Researcher: The target is flagellar assembly factor FliW: MKAVDELKQRRLFVVDPIKKAIDKKTGLKSDKVVHFSEGLPAFEEVKDFVLINNKEEAPFLWIQAVSMPELAFVAIDPFLICPDYRPEITETDLKSLKVNKKEDVLILSIVNMKDHKAKCITTNLVGVILINWKEKLGKQAIIKNHQSYSIKYAVN

The starting minibinder is: QPITVRQFKNFLAERIKANFSKTPKEKYDFVVRFLKAQGMYKLAEEFKKNGGDPDFVINELSK

The predicted pose of the binder on its target:
């Protein structure tokens, strides 16, 4: 079974992204929020995110800030676009996420486009998003074998 | 590989269409901040110059 199929089987949490995020804690169940204790780059003060994975929007999903409706990162399954992707996660990062089994780690890569007129979308295969979906902990981590991959890997 | 720039732009446009803001000012602020969060600074400036109409942005993403 390919890692892509495994991720699809785990089913990401989906919430009404805009209304729930604006209302802060009112409609969001605590077991659906992923805590990023170090935040994300450029937004380190924002710690709480939800994953929004609508089938109609595949292969893209949102990593949505709970407190800021306008702050969301586009993510994709890196194994979908790079089937031979073999990221090596450091023991330090696994321990910081309280990961006991590698099967408990969801790996996502952030998708970017330079501007709306660009003809290329890229994804960061070096600084990946790691989520322990069981413990609801997340972080952006640099893979140990980062020299083998690109921060601007072409999606299209 | 089925992933395209068109799919990505549509994904962004749908987010703007689903905006739950109640007032014109809230919609304006959402679109500006959202586009900046995506790194689309030029489009955010064009949005402002074109009267802050969300349909302008949706149309630009449809091209």
């Amino acid at each position: 079974m390919k890692a892509v199929d495994e991720l699809k089987q785990r089913r990401l949490f989906v919430v009404d992204p805009i209304k729930k995020a604006i209302d802060k804690k009112t409609g969001l169940k605590s077991d659906k929020v992923v805590h990023f204790s170090e935040g994300l780059p450029a937004f380190e003060e924002v710690k709480d995110f939800v994953l929004i994975n609508n089938k109609e929007e595949a292969p893209f999903l949102w990593i949505q800030a709970v407190s800021m409706p306008e702050l969301a990162f586009v993510a994709i399954d890196p194994f979908l676009i790079c089937p031979d992707y073999r990221p090596e996660i450091t023991e330090t990062d696994l321990k910081s996420l309280k990961v006991n089994k590698k099967e408990d780690v969801l790996i996502l890569s952030i998708v970017n486009m330079k501007d709306h007129k660009a003809k290329c979308i890229t994804t960061n295969l070096v600084g990946v998003i790691l989520i322990n979906w069981k413990e609801k902990l997340g972080k952006q981590a640099i893979i140990k074998n980062h020299q083998s991959y690109s921060i601007k890997y072409a999606v299209n | 590989q089925p992933i395209t720039v068109r799919q990505f732009k549509n994904f962004l446009a749908e987010r703007i269409k689903a905006n739950f803001s109640k007032t014109p000012k809230e919609k304006y602020d959402f679109v500006v901040r959202f586009l900046k969060a995506q790194g689309m600074y030029k489009l955010a400036e064009e949005f402002k110059k074109n009267g802050g109409d969300p349909d302008f942005v949706i149309n630009e993403l449809s091209k």

Modeller: All structures and outcomes here are computed, not measured.

Researcher: What do the binder changes Phe20→Lys and Phe34→Leu do?

Modeller: Loop residue Phe20 has no steady target contact, while Phe34, in helix 2, rests against target Trp62. The modelled interaction gets weaker. Leu34 still reaches Trp62, perhaps covering it less well, but either change could be responsible.

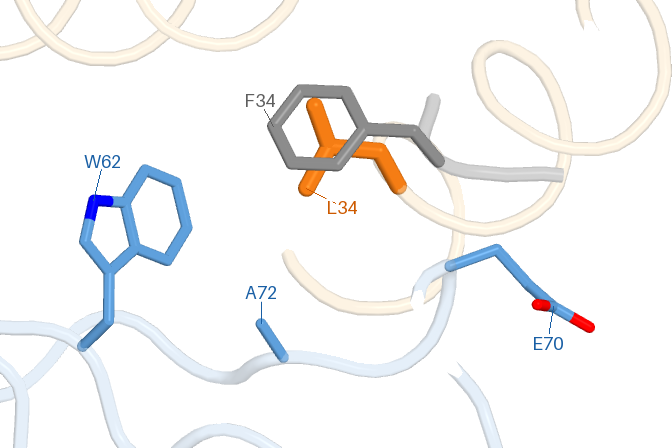
Phe34→Leu, with the old side chain gray, the new orange, and target Trp62, Glu70 and Ala72 blue. In every panel, a dashed line is a polar contact in that particular model; the text goes by what most predictions agree on, which may be fewer bonds.

Researcher: And Gln38→Glu with Glu60→Asp?

Modeller: Gln38 hydrogen-bonds to the backbone of target Ala72, and Glu60, in helix 4, grazes target His116. Predicted affinity is much lower. The binder shifts, with Glu38 bonding backbone to backbone with target Met113, and Asp60 bonding to His116. Glutamate may fit poorly because its side chain cannot donate glutamine's hydrogen bond.

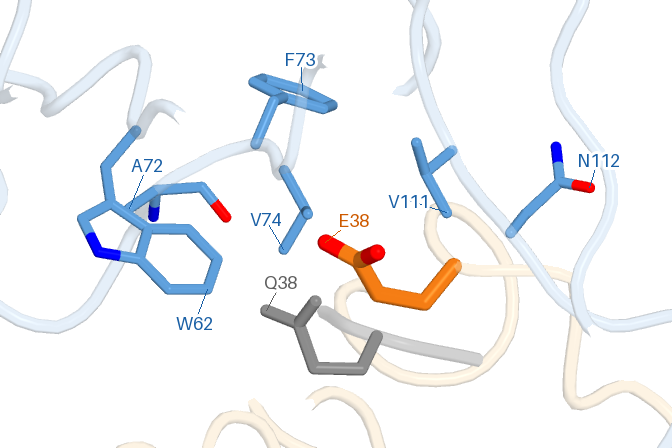
Gln38→Glu near target Trp62, Ala72 and Val74.

Researcher: What about Phe8→Val and Arg15→Glu, in helix 1?

Modeller: Phe8 sits among target Phe60, Val74, Val111, Met113 and Ile121. Arg15 lies against target Trp62 and hydrogen-bonds to Gln64 and the Pro69 backbone. The variant greatly underperforms in silico and cannot be reliably placed. Lost hydrophobic bulk and lost hydrogen bonds may both contribute.

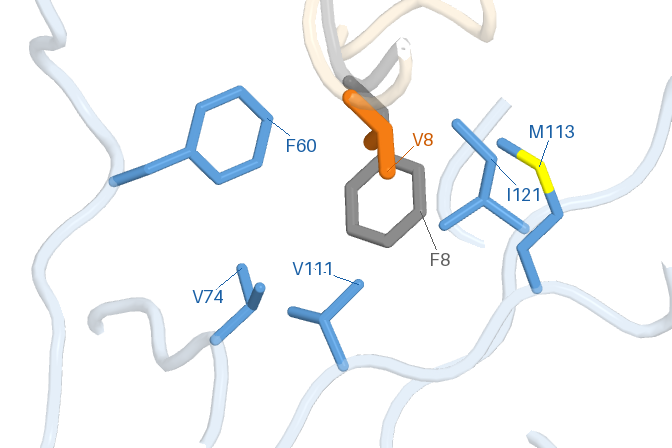
Phe8→Val among target Phe60, Val74 and Met113.

Researcher: Leu12→Glu with Arg15→Asn?

Modeller: Both original residues touch target Trp62. The pair is predicted to be strongly deleterious, leaving no dependable binding arrangement. A carboxylate and a short amide probably cover that aromatic ring poorly.

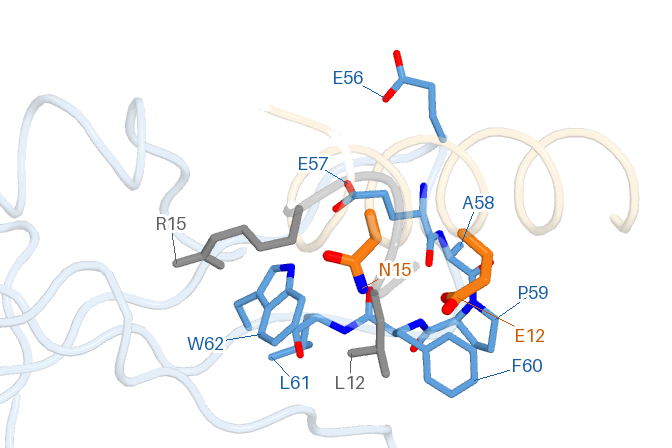
Leu12→Glu and Arg15→Asn, overlaid on the earlier pose, near target Glu57 and Trp62.

Researcher: How do Ala18→Val and Glu60→Tyr fare?

Modeller: Ala18 has no lasting contact, and Glu60 only brushes target His116. Together they are predicted to be neutral, so the starting design stays. Val18 reaches target Glu70 and Tyr60 meets His116, but the binder shifts and its Phe8 and Phe11 leave target Phe60, possibly cancelling any gain.

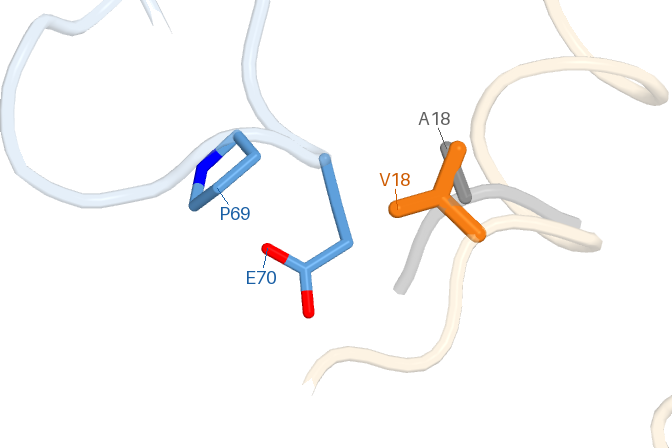
Ala18→Val near target Pro69 and Glu70, with the old binder overlaid on the new pose.

Researcher: Phe20→Leu, Phe30→Ile and Arg33→Phe?

Modeller: Phe20 has no regular partner. In helix 2, Phe30 touches target Pro69 and Glu70, and Arg33 forms a salt bridge with Glu70. Predicted affinity is lower. Ile30 and Phe33 still touch Glu70, but the Pro69 contact and salt bridge disappear, which plausibly explains the decline.

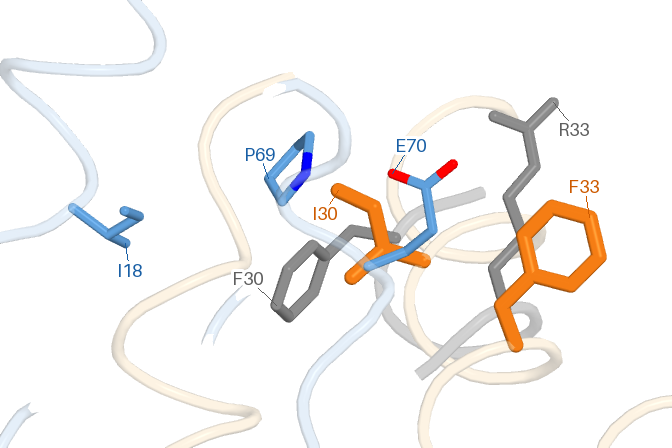
Phe30→Ile and Arg33→Phe beside target Pro69 and Glu70.

Researcher: What happens with Arg15→Lys and Phe20→Ile?

Modeller: Arg15 engages target Trp62, Gln64 and Pro69, while Phe20 engages nothing steadily. This variant outperforms the start in silico and becomes the best design so far. Lys15 keeps Trp62 and Gln64 but loses the Pro69 bond, and Ile20 gains nothing, so the contacts don't explain the improvement.

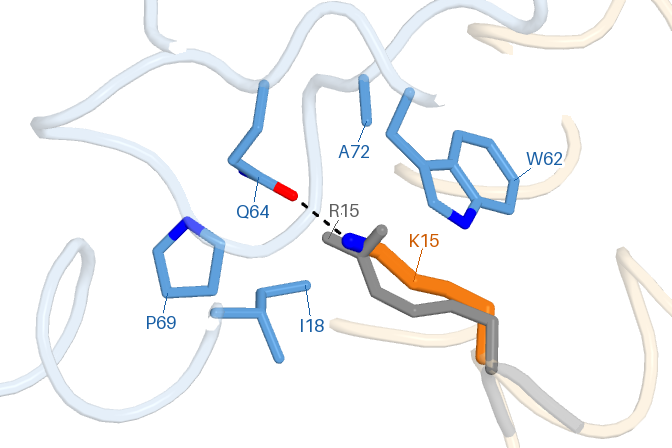
Arg15→Lys near target Trp62, Gln64 and Pro69.

Researcher: Phe8→Asp with Lys15→Ile?

Modeller: Phe8 occupies the target's hydrophobic patch around Val74, and Lys15 bonds to target Gln64. The modelled interaction gets far weaker, with no trustworthy placement. Burying aspartate is probably costly, and isoleucine's side chain cannot hydrogen-bond.

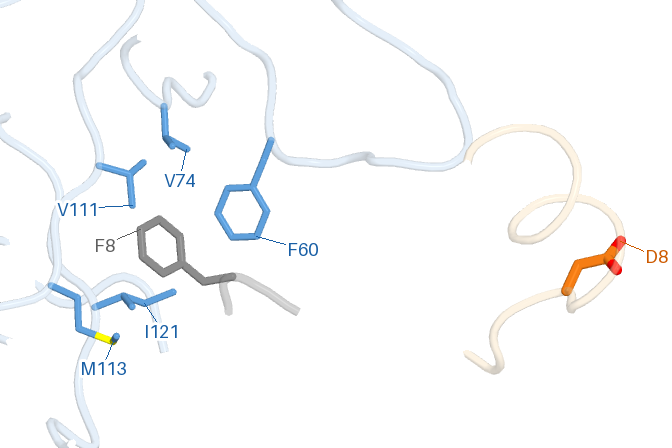
Phe8→Asp, overlaid on the earlier pose, among target Val74, Met113 and Ile121.

Researcher: And Phe8→Leu with Phe11→Ile?

Modeller: Phe8 fills that same patch, while Phe11 touches target Glu57, Phe60, Leu61, Trp62 and Val74. Predicted affinity is higher, and both changes are kept. Leu8 loses target Val111, and Ile11 loses Leu61 and Val74. Both remain hydrophobic, suggesting that rings are optional here, though fewer contacts don't account for a gain.

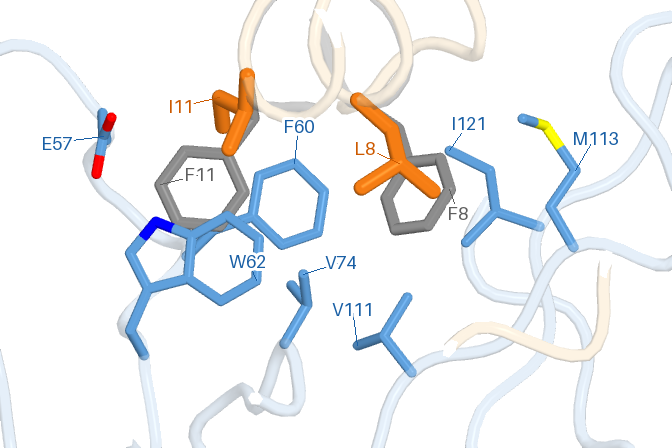
Phe8→Leu and Phe11→Ile against target Phe60, Trp62 and Val74.

Researcher: What about Ile11→Met and Lys15→Arg?

Modeller: Ile11 touches target Glu57, Phe60 and Trp62, and Lys15 meets Trp62 and Gln64. The modelled interaction is essentially unchanged, so neither is adopted. Met11 adds target Val74, and Arg15 matches lysine's contacts. Binder Gln7 gains hydrogen bonds to the target backbone while binder Ile3 loses contacts, perhaps an even trade.

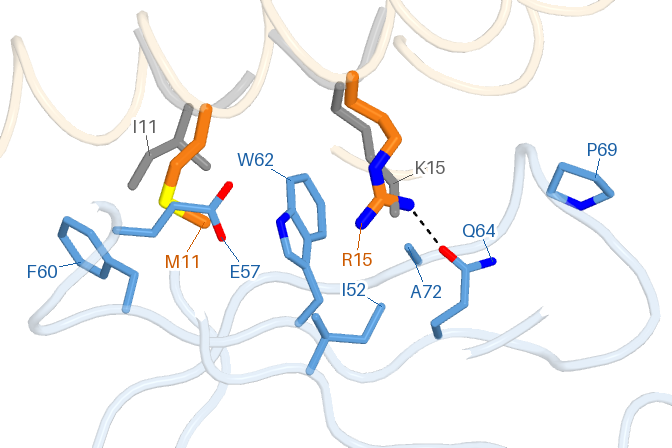
Ile11→Met and Lys15→Arg near target Phe60, Trp62 and Gln64.

Researcher: Leu8→Phe, Ile11→Met and Ala44→Leu?

Modeller: Leu8 touches target Phe60, Val74, Met113 and Ile121, Ile11 lies alongside at Trp62, and Ala44, in helix 3, has no steady contact. The combination is predicted to be beneficial and becomes the best design so far. Phe8 trades target Phe60 for Val111 and Asn112, Met11 adds Val74, and Leu44 remains unengaged. Binder Gln7 also bonds to the backbone of target Glu56. Fuller hydrophobic coverage may help, but no change is isolated.

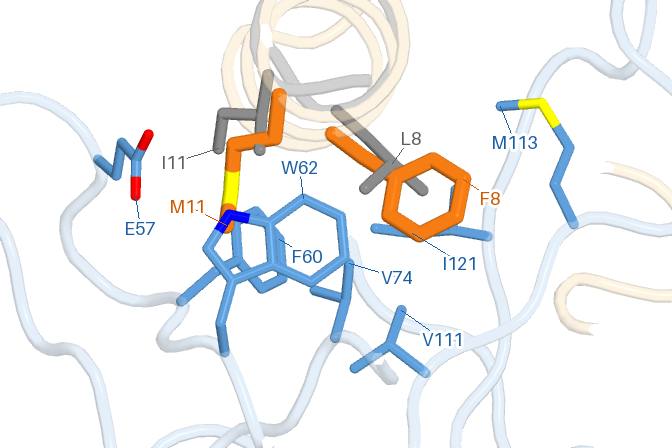
Leu8→Phe and Ile11→Met among target Trp62, Val74 and Val111.

Researcher: How about Gln7→Lys, Lys9→Gln and Met11→Lys?

Modeller: Gln7 and Lys9 bond to the backbones of target Glu56 and His116 respectively, and Met11 covers target Phe60, Trp62 and Val74. The variant underperforms in silico. Lys7 bonds to target Ala58 instead, Gln9 loses the His116 bond, and Lys11 forms a salt bridge with target Glu57. That bridge may not repay placing a charge among hydrophobic residues.

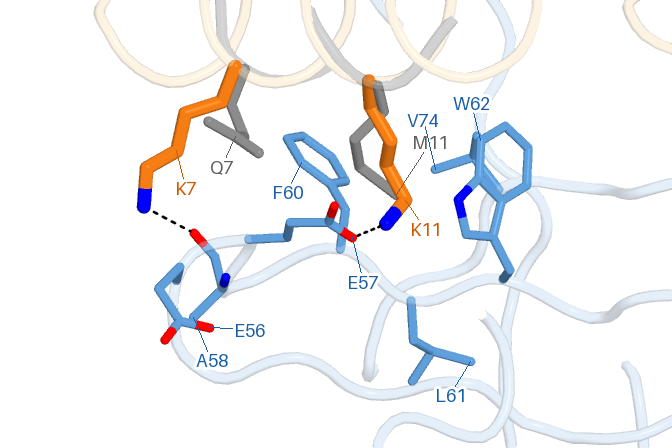
Gln7→Lys and Met11→Lys near target Glu56, Glu57 and Phe60.

Researcher: Met11→Leu, Lys15→Thr and Arg33→Asn?

Modeller: Met11 and Lys15 both touch target Trp62, Lys15 bonds to Gln64, and Arg33 pairs with target Glu70. Predicted affinity falls sharply. Leu11 keeps methionine's partners, but Thr15 loses Gln64 and scarcely reaches Trp62, while Asn33 lacks the salt bridge. Shortening the two basic residues is the likelier cause.

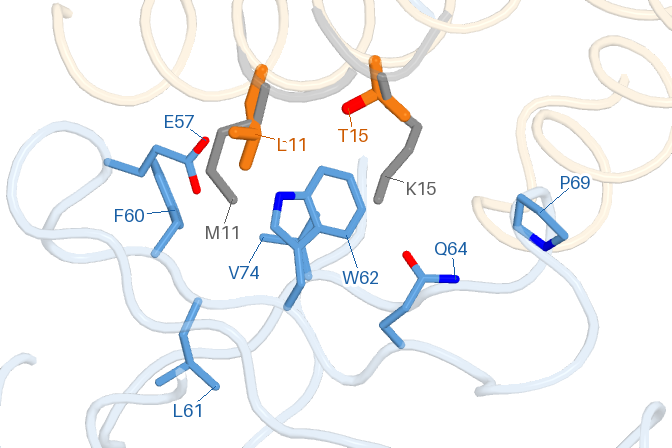
Met11→Leu and Lys15→Thr beside target Trp62 and Gln64.

Researcher: What do Phe34→Tyr and Leu43→Ile do?

Modeller: Phe34 touches target Trp62 and Glu70, and Leu43 leans on target His116. The modelled interaction gets much weaker. Ile43 retains His116, whereas Tyr34 loses Trp62. The added hydroxyl may displace the ring, though isoleucine's branching could also disturb helix 3.

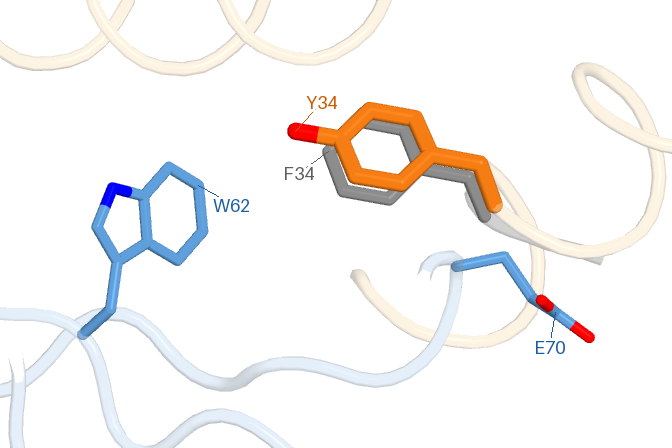
Phe34→Tyr beside target Trp62 and Glu70.

Researcher: Met11→Ile, Ala37→Glu and Met40→Lys?

Modeller: Met11 lies against target Phe60 and Trp62, Ala37 skims target Phe43, Glu70, Leu71 and Phe73, and loop residue Met40 touches target Met113 and His116. The set is predicted to be strongly deleterious, and the binder's position becomes uncertain. New charges beside largely nonpolar surfaces could be responsible.

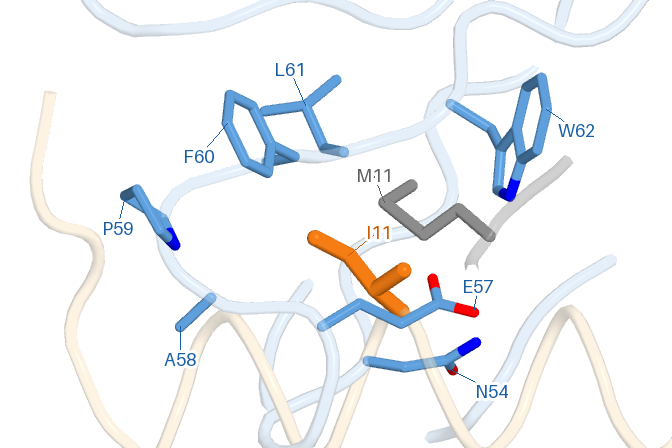
Met11→Ile, overlaid on the earlier pose, near target Glu57, Phe60 and Trp62.

Researcher: And Lys15→Arg, Ile20→Met and Arg33→Lys?

Modeller: Lys15 meets target Trp62 and Gln64, Ile20 has no stable partner, and Arg33 pairs with target Glu70. The modelled interaction gets stronger, and all three carry forward. Arg15 and Lys33 preserve those contacts and Met20 adds none, so the reason is unclear.

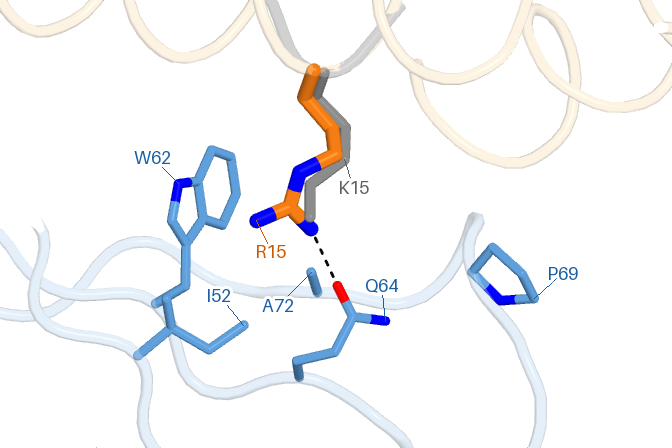
Lys15→Arg near target Trp62, Gln64 and Pro69.

Researcher: Met11→Phe, Arg15→Glu and Phe30→Leu?

Modeller: Met11 and Arg15 share target Trp62, Arg15 bonds to Gln64, and Phe30 covers target Pro69 and Glu70. This variant severely underperforms in silico, with no credible placement. Phe11 is tolerated in earlier designs, so suspicion falls more on the charge reversal at 15 or the smaller Leu30.

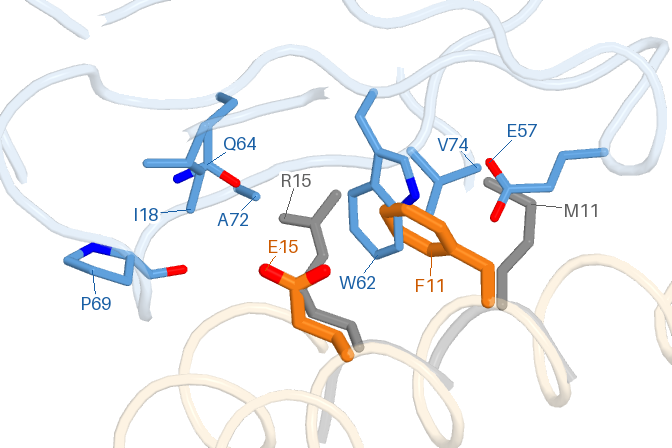
Met11→Phe and Arg15→Glu, overlaid on the earlier pose, near target Trp62 and Gln64.

Researcher: What about Met11→Ile with Ala37→Glu?

Modeller: Met11 touches target Glu57, Phe60, Trp62 and Val74, and Ala37 sits lightly by target Glu70. Predicted affinity is far lower, even with binder Met40 intact. Ile11 keeps the same partners. Glu37 bonds to the backbone of target Leu71 but brings its negative charge close to Glu70, making repulsion a likely contributor.

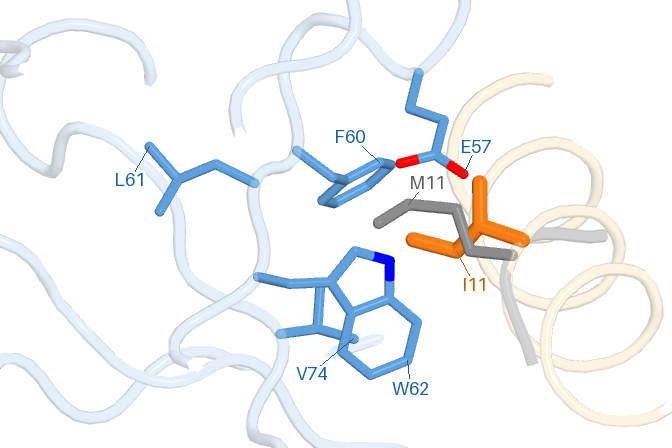
Met11→Ile among target Phe60, Trp62 and Val74.

Researcher: Which design is best overall?

Modeller: The one carrying Phe11→Met, Phe20→Met, Arg33→Lys and Ala44→Leu, with much higher predicted affinity than the start: QPITVRQFKNMLAERIKANMSKTPKEKYDFVVKFLKAQGMYKLLEEFKKNGGDPDFVINELSK

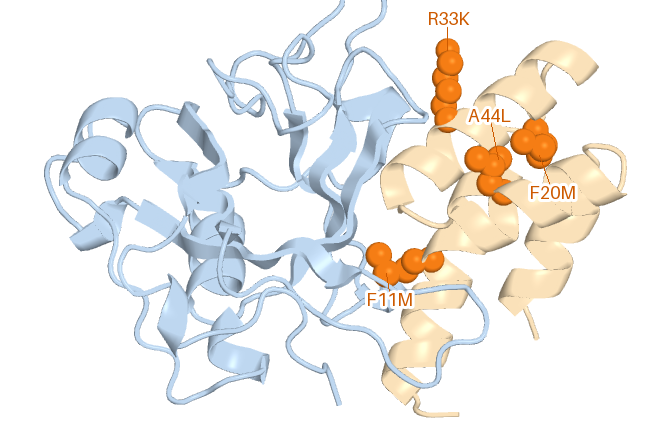
The final complex, with the target pale blue, the binder pale orange and side chains differing from the start as orange spheres.

Researcher: What does this target want from a binder?

Modeller: The predictions favor hydrophobic residues on helix 1, Phe or Leu at 8 and Met or Ile at 11, against target Phe60, Trp62, Val74 and Met113, with Phe8 and Met11 in the best design. They also favor keeping binder Leu12 and Phe34 on Trp62, and Arg or Lys at both 15 and 33, reaching target Gln64 and Glu70 respectively. Binder Gln7, Lys9 and Gln38 supply hydrogen bonds to the target backbone, while Phe30, Met40 and Leu43 add nonpolar contact.

Because the changes come in groups, individual blame is tentative. The predictions argue against acidic residues at binder positions 8, 12, 15, 37 and 38, lysine at 11, short side chains at 15, losing the positive charge at 33, and replacing Phe34 with leucine or tyrosine.